Interviewer: The target is dynein light chain roadblock.
Target sequence: MVDVDETIKRIQSQKGVLGVLIMDVCGRPIRSTFDDESTAQYADRLHELCEKSRNVVKDLDQTNDLSFLRMRTKNNEIIIAPDRDYLIAVVSNKST
Starting antibody, heavy and light variable domains: VH: EVQLVESGGGLVQPGGSLRLSCAASGFTISNVYMHWVRQAPGKGLEWVASILAGIRYKYYADSVKGRFTISADTSKNTAYLQMNSLRAEDTAVYYCARELLIDDYQPTYALGYWGQGTLVTVSS VL: DIQMTQSPSSLSASVGDRVTITCRASQSVGDHFAWYQQKPGKAPKLLIYSASNLQSGVPSRFSGSRSGTDFTLTISSLQPEDFATYYCQQQSHRTVTFGQGTKVEIK

Structure prediction before any mutation:
Amino acid sequence: MVDVDETIKRIQSQKGVLGVLIMDVCGRPIRSTFDDESTAQYADRLHELCEKSRNVVKDLDQTNDLSFLRMRTKNNEIIIAPDRDYLIAVVSNKST
Amino acid sequence: EVQLVESGGGLVQPGGSLRLSCAASGFTISNVYMHWVRQAPGKGLEWVASILAGIRYKYYADSVKGRFTISADTSKNTAYLQMNSLRAEDTAVYYCARELLIDDYQPTYALGYWGQGTLVTVSS
Amino acid sequence: DIQMTQSPSSLSASVGDRVTITCRASQSVGDHFAWYQQKPGKAPKLLIYSASNLQSGVPSRFSGSRSGTDFTLTISSLQPEDFATYYCQQQSHRTVTFGQGTKVEIK
């Protein structure tokens, strides 16, 4: 990701976005719009979920790969998407 | 030129506290992971803690969680390690290290730059 | 946690010898793997990053390779300044782990 600062600003400005977390492939935060505690909790949990989900996709079809996860909860939506050497997690209000 | 200079080591009693400093020059610590690595006399390398100062994200080795706190002051371009409840097994040379980045952006997860270390001795 | 098993713990060699040091990760770390050289009283020095890439300023007699979870540091022709302790290192899951070290001594 060449310009993580521009990317995070662009995503955060979109309607309904509550926060953005950019992690490296090892699950370490690189940029975050969340407070420190939320950043740590999201990084830990969402990276683990992404890795397990990627493994499931590969176990089902070795020629396939995970492109993104979309998780709708009681209160919000969470999207986790690989982008080259990074993982981007976006928490937003529910969409249609 | 990247330089890292540790300071603050010394002799301390068990249960005591000590704060180490790592003064960085040649780069801005805000946007790169900084690490503390220690080496007990005659022993191997042991990672202690890491920080990305720009977002105050920190993580620790299990052996020091709850006792040590890594921090940074970006206005002074300096990282710190606050060591509390020190034990004899914390005796070591403490190194500050910065990660190697390819083209200044791509992480390698390798510690490309090291200070010369500062000795902490925990003894009664 | 990922365990890094480094072997041998020590070895004796003569100048000109080919030296091979191995490190095994207990689970996949991909290429997030490095080798360091450390001389007595000095800070470690990065030799190899990303499993096989030579750090700037490191002599070409050093090389690294990976086969699955097995990593190898090779010194093709040992020189007097290469007598040191060597460490492998990985970083994954927000944990940095070093091998226990391999001391290379003069025979």
Residues are numbered straight along each chain. Structures and outcomes alike come from a structure prediction model, not from measurement, and may not reflect real binding. The first variant pairs heavy asparagine 31 to histidine with heavy isoleucine 55 to serine. Asn31 only grazes the target's Arg31, while Ile55 packs against its Pro29. How does the variant compare with the incumbent in binding?

Designer: It is predicted to bind far worse, so the starting design stays the incumbent. The model settles on no reliable placement for the variant, which leaves no new contacts to read. Serine is smaller and more polar than isoleucine, so it probably offers Pro29 less to pack against, though the histidine edit can't be ruled out as a cause.

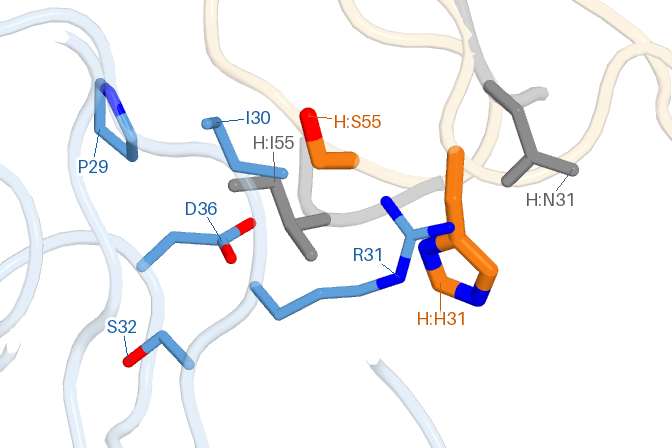
Heavy Asn31 to His and Ile55 to Ser, with old side chains in gray, new ones in orange and the target's Pro29, Ile30, Arg31, Ser32 and Asp36 in blue. Here and below, any dashes link polar atoms that lie close in one sampled model; the text follows the consensus of the predictions, so the two can differ.

Interviewer: Next come four heavy-chain edits: tyrosine 33 to arginine, leucine 52 to arginine, tyrosine 57 to glycine and tyrosine 109 to arginine. Tyr33 packs on the target's Arg28 and hydrogen-bonds to the backbone of Pro29. Leu52 packs on Ile30, Tyr57 on Pro29 and Ala40, and Tyr109 on Asp24, Val25, Cys26 and Arg28. Would this be a step backward?

Designer: Yes, a large one by prediction, and none of the four is kept. Again the model can't place the variant dependably. A likely factor is charge: three new arginines arrive on a surface where the target already presents Arg28 and Arg31. The four edits can't be separated here.

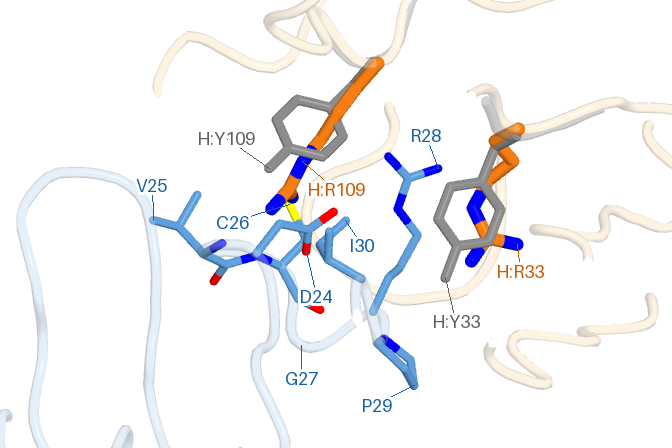
Heavy Tyr109 to Arg and Tyr33 to Arg, laid onto the earlier design's pose, near target residues Asp24 to Ile30.

Interviewer: Now heavy asparagine 31 to glutamate, tyrosine 33 to tryptophan and leucine 52 to tryptophan, still on the starting design. The old residues graze Arg31, hold Arg28 and the Pro29 backbone, and pack on Ile30, respectively. Does this weaken or strengthen binding to the target?

Designer: It weakens it, according to the prediction, and the incumbent stands. Trp33 still packs on the target's Arg28 but loses the hydrogen bond to the Pro29 backbone. Trp52 merely skims Pro29, Ile30 and Arg31, and Glu31 finds no lasting partner. Light Gln91 also loses its hydrogen bond to Arg28. The bulk of two tryptophans may fit poorly here, but the edits came together.

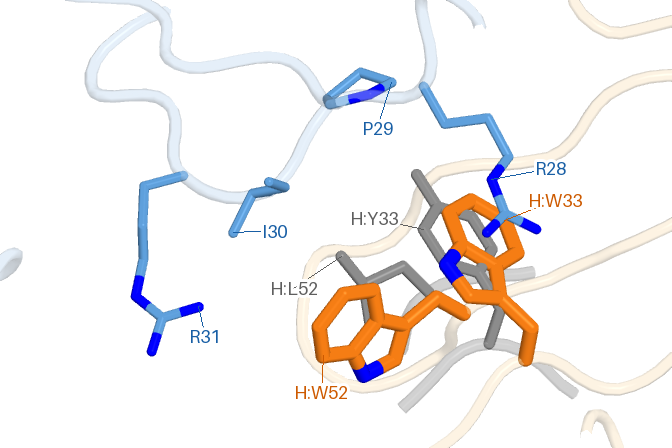
Heavy Tyr33 to Trp and Leu52 to Trp, with the target's Arg28, Pro29, Ile30 and Arg31.

Interviewer: Another heavy-chain set: tyrosine 33 to asparagine, tyrosine 57 to aspartate and tyrosine 109 to isoleucine. These are the same three tyrosines that cover Arg28, Pro29, Ala40 and the stretch from Asp24 to Cys26. Would the variant outcompete the incumbent for the target?

Designer: No, it would plausibly lose by a wide margin, and the incumbent is unchanged. The predicted position of the variant is too uncertain to yield contacts. All three edits remove an aromatic ring, so lost packing surface is a reasonable inference, without saying which ring matters most.

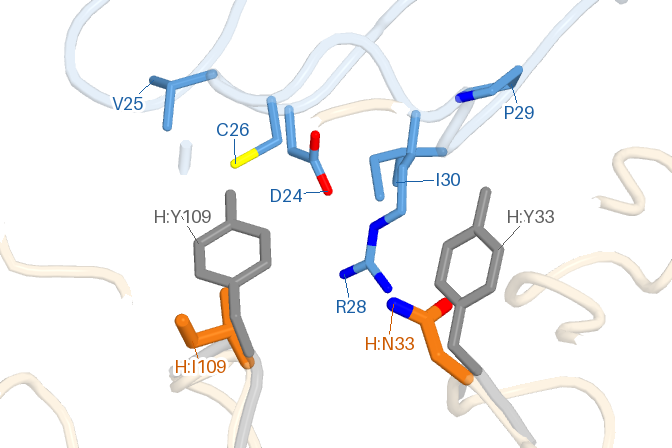
Heavy Tyr109 to Ile and Tyr33 to Asn, laid onto the earlier design's pose, near the target's Asp24, Val25, Cys26, Arg28, Pro29 and Ile30.

Interviewer: This variant has heavy tyrosine 59 to histidine, heavy tyrosine 109 to proline, light glutamine 91 to aspartate and light serine 92 to methionine. Tyr59 and Gln91 each pack on and hydrogen-bond to the target's Arg28, Tyr109 spans Asp24 to Cys26 plus Arg28, and Ser92 grazes Cys26. If these were the only differences, would binding remain the same?

Designer: No, it is predicted to decrease, and the edits are dropped. His59 has no steady contact, Pro109 keeps only Arg28, and Asp91 and Met92 just brush Cys26. There are gains elsewhere: heavy Tyr33 packs on Pro29, Gln106 hydrogen-bonds to Asp85, and Pro107 packs on Tyr86. They don't appear to compensate, perhaps because proline covers less surface than tyrosine.

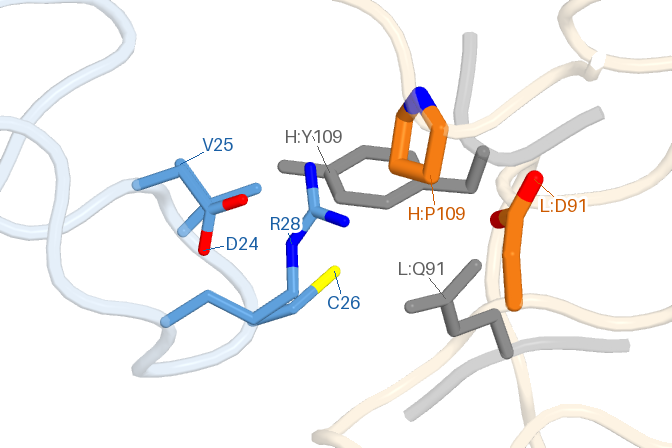
Heavy Tyr109 to Pro and light Gln91 to Asp, with the target's Asp24, Val25, Cys26 and Arg28.

Interviewer: Take heavy tyrosine 109 to arginine with light arginine 94 to lysine. Tyr109 has the contacts just described. Light Arg94 forms a salt bridge with the target's Asp44, packs on it, and hydrogen-bonds to the backbone of Gly27. Does this hurt or help?

Designer: It helps, by prediction, and both edits are carried into a new incumbent. Arg109 forms a salt bridge with the target's Asp24 and packs on Cys26 and Arg28, despite sitting near Arg28's like charge. Lys94 keeps the Asp44 salt bridge but not the Gly27 bond. Heavy Asn31 and Ile55 now pack on Arg31, and Gln106 hydrogen-bonds to Asp85, while Tyr59 loses its hydrogen bond to Arg28. The opposite charge facing Asp24 is a plausible reason, though the pair was not split.

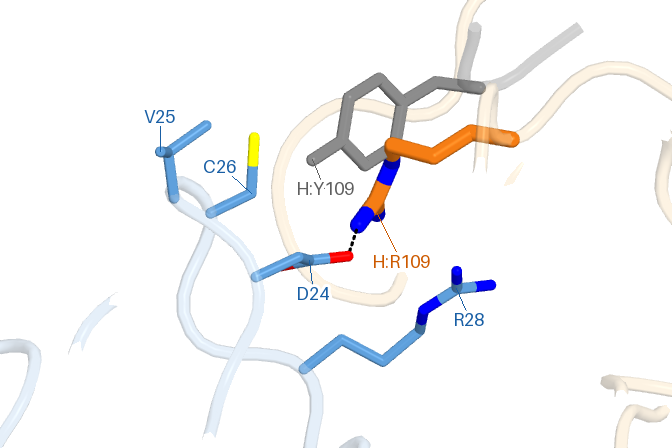
Heavy Tyr109 to Arg, with the target's Asp24, Val25, Cys26 and Arg28.

Interviewer: On that incumbent, four heavy-chain edits: leucine 52 to tyrosine, isoleucine 55 to leucine, aspartate 104 to glycine and glutamine 106 to arginine. Leu52 packs on the target's Ile30, Ile55 on Pro29 and Arg31, Asp104 touches nothing steadily, and Gln106 hydrogen-bonds to Asp85. How does it compare in binding?

Designer: It is predicted to bind better, and all four edits are carried forward. Tyr52 still packs on Ile30 and adds hydrogen bonds to Ile30's backbone and to Arg31. Leu55 packs on Pro29, Ile30 and Arg31, and Arg106 forms a salt bridge with Asp85. Gly104 stays without a steady contact. Elsewhere, Tyr57 gains a hydrogen bond to Asp44 and Tyr59 regains one to Arg28. Tyrosine's mix of ring and polar group likely suits position 52, but credit belongs to the set.

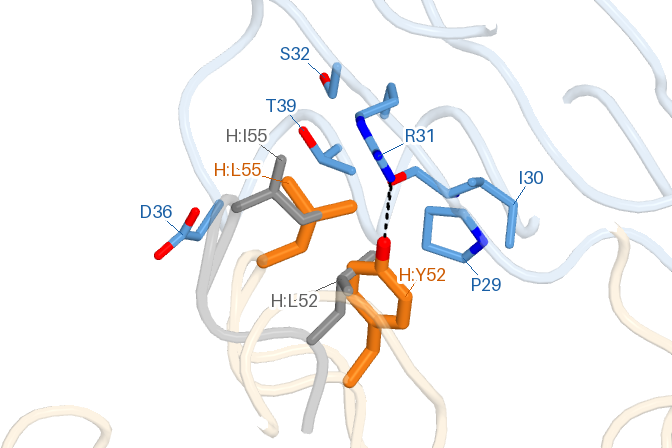
Heavy Ile55 to Leu and Leu52 to Tyr, with the target's Pro29, Ile30, Arg31, Ser32, Asp36 and Thr39.

Interviewer: Now heavy asparagine 31 to aspartate, arginine 56 to isoleucine, arginine 106 to glutamine and arginine 109 to lysine. Asn31 grazes the target's Arg31. The three arginines form salt bridges with Asp36, Asp85 and Asp24 in turn, and Arg109 also packs on Cys26 and Arg28. Would this be a step backward?

Designer: Yes, binding is expected to worsen greatly, so the incumbent holds. No trustworthy arrangement emerges at the interface. Edits 56 and 106 each strip a positive charge that faces a target aspartate, which probably costs attraction. Lysine at 109 keeps its charge, so its part is unclear.

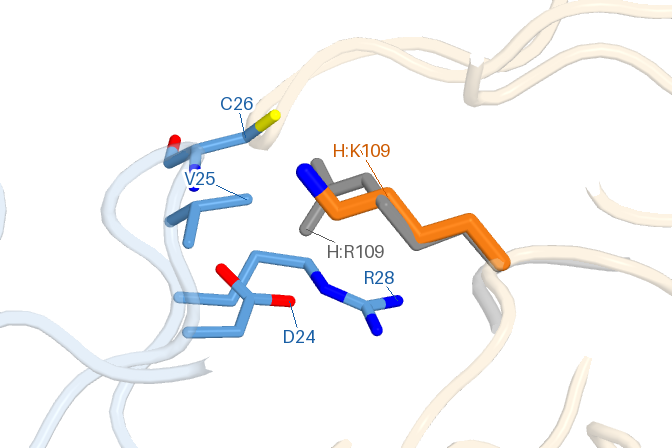
Heavy Arg109 to Lys, laid onto the earlier design's pose, with the target's Asp24, Val25, Cys26 and Arg28.

Interviewer: Consider heavy tyrosine 33 to tryptophan, heavy leucine 55 to histidine and light histidine 93 to serine. Tyr33 packs on the target's Arg28 and Ile30 and bonds to the Pro29 backbone, Leu55 packs on Pro29, Ile30 and Arg31, and His93 grazes Cys26. Does this weaken or strengthen binding?

Designer: It weakens it severely in the prediction, and nothing is carried forward. The variant has no dependable modelled position, so its contacts stay unknown. Histidine is more polar than leucine and probably a poorer match for Pro29 and Ile30, but the other two edits may contribute.

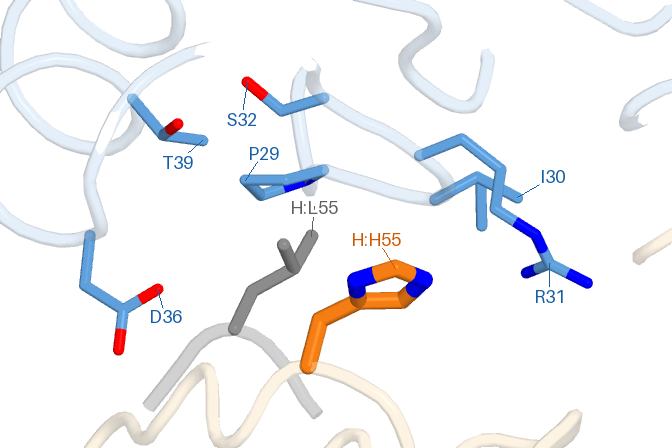
Heavy Leu55 to His, with the target's Pro29, Ile30, Arg31, Ser32, Asp36 and Thr39.

Interviewer: Next, heavy tyrosine 52 to tryptophan, heavy tyrosine 59 to leucine and light serine 92 to threonine. Tyr52 packs on the target's Ile30 and hydrogen-bonds to its backbone and to Arg31. Tyr59 packs on and hydrogen-bonds to Arg28, and Ser92 grazes Cys26. Would the variant outcompete the incumbent?

Designer: No, it would plausibly lose heavily, and the incumbent remains. Here the contacts are readable. Trp52 keeps only the packing on Ile30, Leu59 only the packing on Arg28, and Thr92 still just grazes Cys26. Light Gln91 gains packing on Arg28, but heavy Tyr57 loses its bond to Asp44 and Pro107 its packing on Tyr86. Leucine's side chain can't hydrogen-bond, which may explain part of the drop.

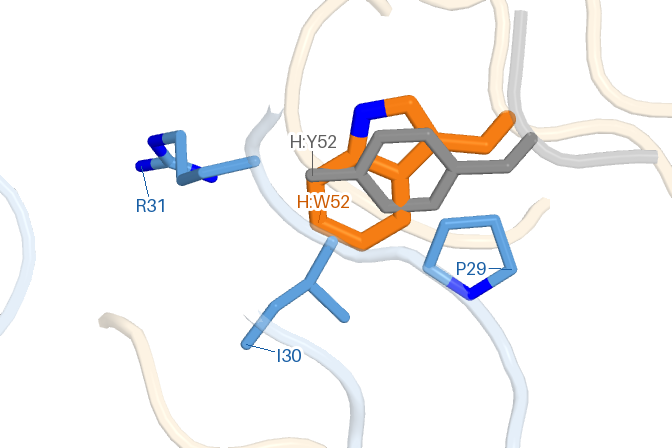
Heavy Tyr52 to Trp, with the target's Pro29, Ile30 and Arg31.

Interviewer: This one combines heavy glycine 54 to arginine, heavy arginine 109 to asparagine and light serine 92 to tyrosine. Gly54 barely meets the target's Asp36, Arg109 holds Asp24, Cys26 and Arg28, and Ser92 grazes Cys26. If these were the only differences, would binding remain the same?

Designer: No, it is predicted to increase, and all three edits join the incumbent. Arg54 forms a salt bridge with the target's Asp5 and packs on Arg31 despite the like charge. Asn109 gives up the Asp24 salt bridge but still packs on Cys26 and Arg28, and hydrogen-bonds to Arg28. Light Tyr92 hydrogen-bonds to Glu51. Heavy Glu99 now lies near the like-charged Asp24, and Pro107 shifts its packing from Tyr86 to Ile30. The new Asp5 attraction is a likely contributor, not a proven one.

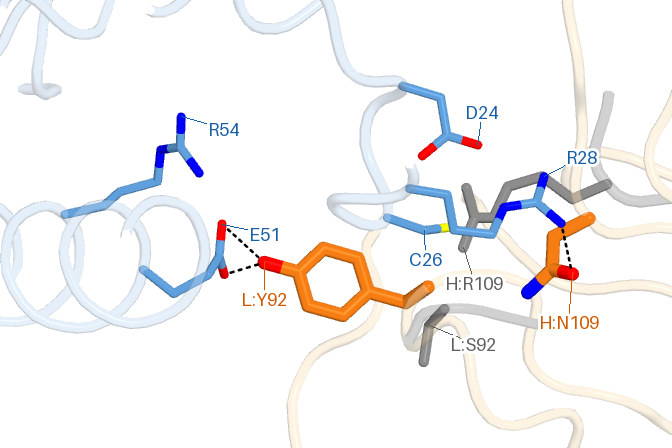
Heavy Arg109 to Asn and light Ser92 to Tyr, with the target's Asp24, Cys26, Arg28, Glu51 and Arg54.

Interviewer: On the updated incumbent: heavy arginine 54 to aspartate, heavy tyrosine 57 to valine, heavy tyrosine 105 to glycine and light tyrosine 92 to arginine. Arg54 holds the target's Asp5 and Arg31. Tyr57 packs on Arg28, Pro29 and Ala40 and bonds to Asp44. Tyr105 grazes Met1, Val2 and Tyr86, and light Tyr92 bonds to Glu51. Does this hurt or help?

Designer: It hurts, and badly, by prediction, so the edits are discarded. Asp54 has no steady contact, Val57 keeps only Pro29, and Gly105 grazes Met1 and Tyr86. Light Arg92 does form a salt bridge with Glu51 and a hydrogen bond to Val25's backbone. Even so, heavy Tyr59 loses its bond to Arg28 and Pro107 its packing on Ile30. Aspartate shares Asp5's negative charge, a probable part of the problem.

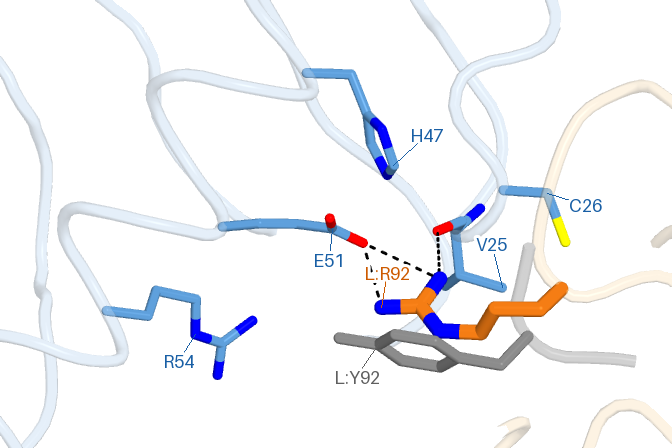
Light Tyr92 to Arg, with the target's Val25, Cys26, His47, Glu51 and Arg54.

Interviewer: Now heavy leucine 55 to phenylalanine, heavy glutamate 99 to alanine, heavy asparagine 109 to aspartate and light tyrosine 92 to arginine. Leu55 packs on the target's Pro29 through Ser32, Glu99 forms a salt bridge with Arg28, Asn109 holds Cys26 and Arg28, and Tyr92 bonds to Glu51. How does it compare in binding?

Designer: It is predicted to bind far worse, and the incumbent stays put. With no firm placement from the model, the new contacts can't be described. Alanine removes the negative charge that pairs with Arg28, a plausible loss, but four simultaneous edits prevent a clear verdict on any one.

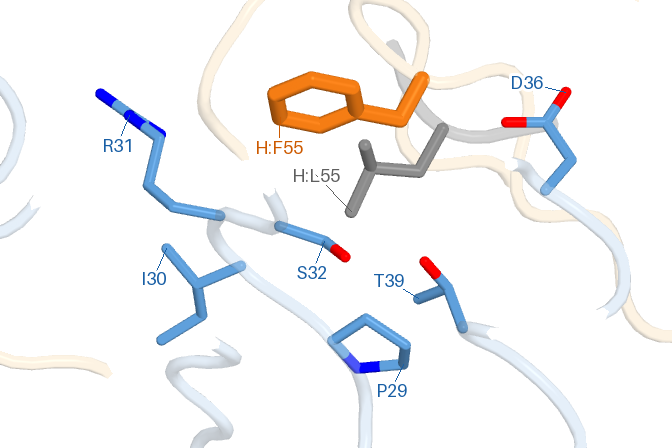
Heavy Leu55 to Phe, with the target's Pro29, Ile30, Arg31, Ser32, Asp36 and Thr39.

Interviewer: Try heavy tyrosine 33 to aspartate, light histidine 93 to asparagine and light lysine 94 to arginine. Tyr33 packs on the target's Arg28 and bonds to the Pro29 backbone, His93 grazes Cys26, and Lys94 packs on Arg28 and forms a salt bridge with Asp44. Would this be a step backward?

Designer: Yes, a big one in the prediction, and no edit is kept. The modelled interface is too uncertain to interpret. Aspartate could attract Arg28, but it lacks tyrosine's ring for packing, and that may matter more. Arginine at light 94 was already present in the starting design, so it is a less obvious suspect.

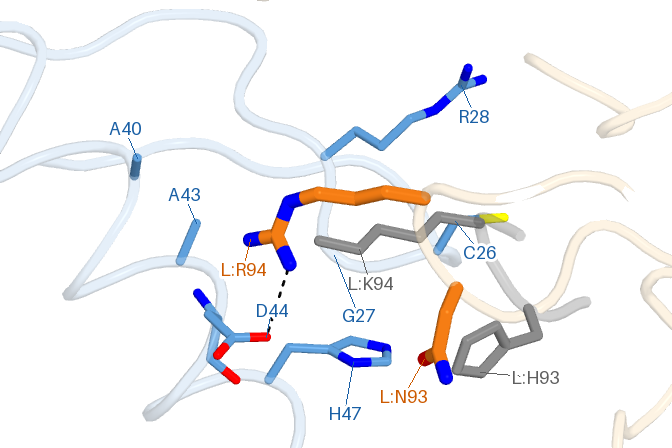
Light Lys94 to Arg and His93 to Asn, with the target's Cys26, Gly27, Arg28, Ala40, Ala43, Asp44 and His47.

Interviewer: A heavy-chain pair: arginine 56 to serine and tyrosine 57 to valine. Arg56 packs on the target's Asp36 and forms a salt bridge with it, while Tyr57 holds Arg28, Pro29, Ala40 and Asp44. Does this weaken or strengthen binding?

Designer: It weakens it, the prediction suggests, and the incumbent is retained. Ser56 only skims Asp36, and Val57 packs on Pro29 alone. Tyr105 gains a hydrogen bond from its own backbone to the target's Tyr86, and Pro107 moves from Ile30 to Tyr86, but Tyr59 loses its bond to Arg28. Uncharged serine can't replace arginine's salt bridge, which likely accounts for some of the loss.

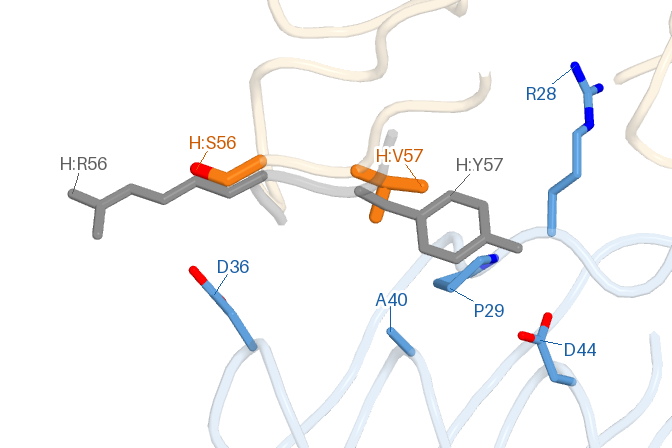
Heavy Tyr57 to Val and Arg56 to Ser, with the target's Arg28, Pro29, Asp36, Ala40 and Asp44.

Interviewer: Now heavy arginine 54 to aspartate, tyrosine 57 to valine, tyrosine 105 to glycine and arginine 106 to lysine. The first three have the contacts already described, and Arg106 packs on the target's Asp85 and forms a salt bridge with it. Would the variant outcompete the incumbent?

Designer: No, it would plausibly lose by a lot, so the incumbent survives. Lys106 preserves the Asp85 salt bridge and also packs on Met1. But Asp54 has no steady partner, Val57 keeps only Pro29, Gly105 just grazes Tyr86, and Tyr59 drops its bond to Arg28. Since lysine retains the charge at 106, the other edits look like the likelier causes.

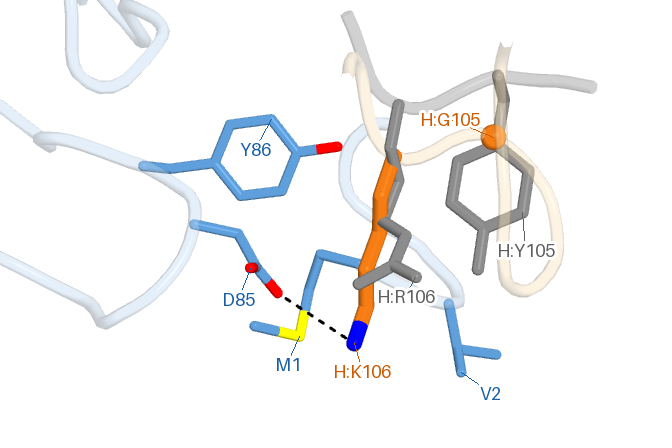
Heavy Arg106 to Lys and Tyr105 to Gly, with the target's Met1, Val2, Asp85 and Tyr86.

Interviewer: This variant has heavy tyrosine 52 to arginine, heavy tyrosine 57 to valine, heavy asparagine 109 to threonine and light tyrosine 92 to lysine. Tyr52 packs on the target's Pro29 and Ile30 and bonds to Ile30's backbone and Arg31. The others hold the Arg28, Pro29, Ala40 and Asp44 patch, then Cys26 and Arg28, then Glu51. If these were the only differences, would binding remain the same?

Designer: No, it is expected to decrease, and the edits go no further. Arg52 keeps Ile30 but loses Pro29 and Arg31, Val57 retains only Pro29, and Thr109 barely reaches Cys26 and Arg28. Light Lys92 forms a salt bridge with Glu51. Tyr105 gains packing on Val2, and Pro107 on Asp85 and Tyr86 in place of Ile30, while Tyr59 loses its Arg28 bond. Arginine at 52 probably meets repulsion from the target's Arg31.

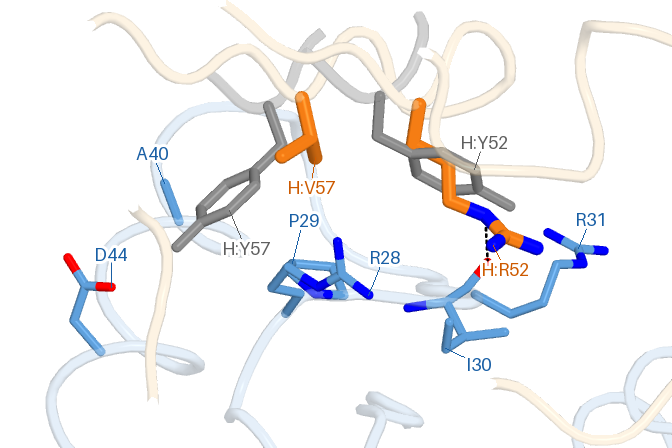
Heavy Tyr52 to Arg and Tyr57 to Val, with the target's Arg28, Pro29, Ile30, Arg31, Ala40 and Asp44.

Interviewer: Consider heavy tyrosine 33 to leucine with light tyrosine 92 to threonine. Tyr33 packs on the target's Arg28 and bonds to Pro29's backbone, and Tyr92 bonds to Glu51. Does this hurt or help?

Designer: It hurts a great deal, by prediction, and the incumbent keeps its place. The model offers no solid pose to inspect. Leucine's side chain can't make tyrosine's hydrogen bond to the Pro29 backbone, a plausible reason, though the light-chain edit may share the blame.

Interviewer: Which design stands as the overall best?

Designer: The variant that introduced heavy Arg54, heavy Asn109 and light Tyr92, on top of the earlier gains. It is predicted to bind far better than the starting design.
Best design, heavy and light variable domains: VH: EVQLVESGGGLVQPGGSLRLSCAASGFTISNVYMHWVRQAPGKGLEWVASIYARLRYKYYADSVKGRFTISADTSKNTAYLQMNSLRAEDTAVYYCARELLIDGYRPTNALGYWGQGTLVTVSS VL: DIQMTQSPSSLSASVGDRVTITCRASQSVGDHFAWYQQKPGKAPKLLIYSASNLQSGVPSRFSGSRSGTDFTLTISSLQPEDFATYYCQQQYHKTVTFGQGTKVEIK

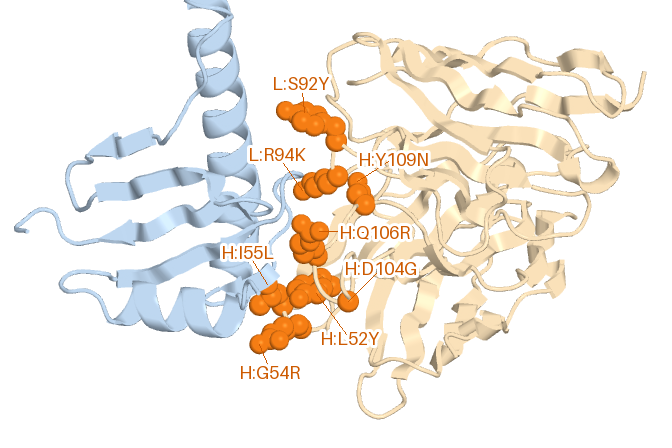
The whole complex, with the target in pale blue, the binder in pale orange and the side chains that differ from the start as orange spheres.

Interviewer: So what does this target want from a binder?

Designer: The predictions favor a heavy chain that covers the target's Arg28 to Arg31 stretch with tyrosines and a greasy side chain. Tyrosine is favored at heavy 33 and 57: every replacement tried there sits in a losing variant, though always alongside other edits. Tyrosine also looks best at 52, where arginine and tryptophan fare poorly in combination, and at 59, where histidine and leucine do. Position 55 favors isoleucine or leucine, while serine, histidine and phenylalanine all appear in losing sets.

Around that core, charges should oppose the target's. Arginine suits heavy 54, 56 and 106, facing Asp5, Asp36 and Asp85. Lysine at 106 keeps its salt bridge, so it isn't clearly harmful. Light 94 wants a positive charge for Asp44, and heavy Glu99 pairs with Arg28. At heavy 109, asparagine is in the best design, and arginine served in an earlier incumbent. Light Tyr92 reaches Glu51. Arginine and lysine can reach it too, but only in variants that lose overall, so their own effect is unresolved.

What to avoid is aspartate at heavy 54, loss of the arginine at 56, and trading the key tyrosines for small or purely greasy residues. Because most edits traveled in groups, these are preferences to test one at a time, not settled rules.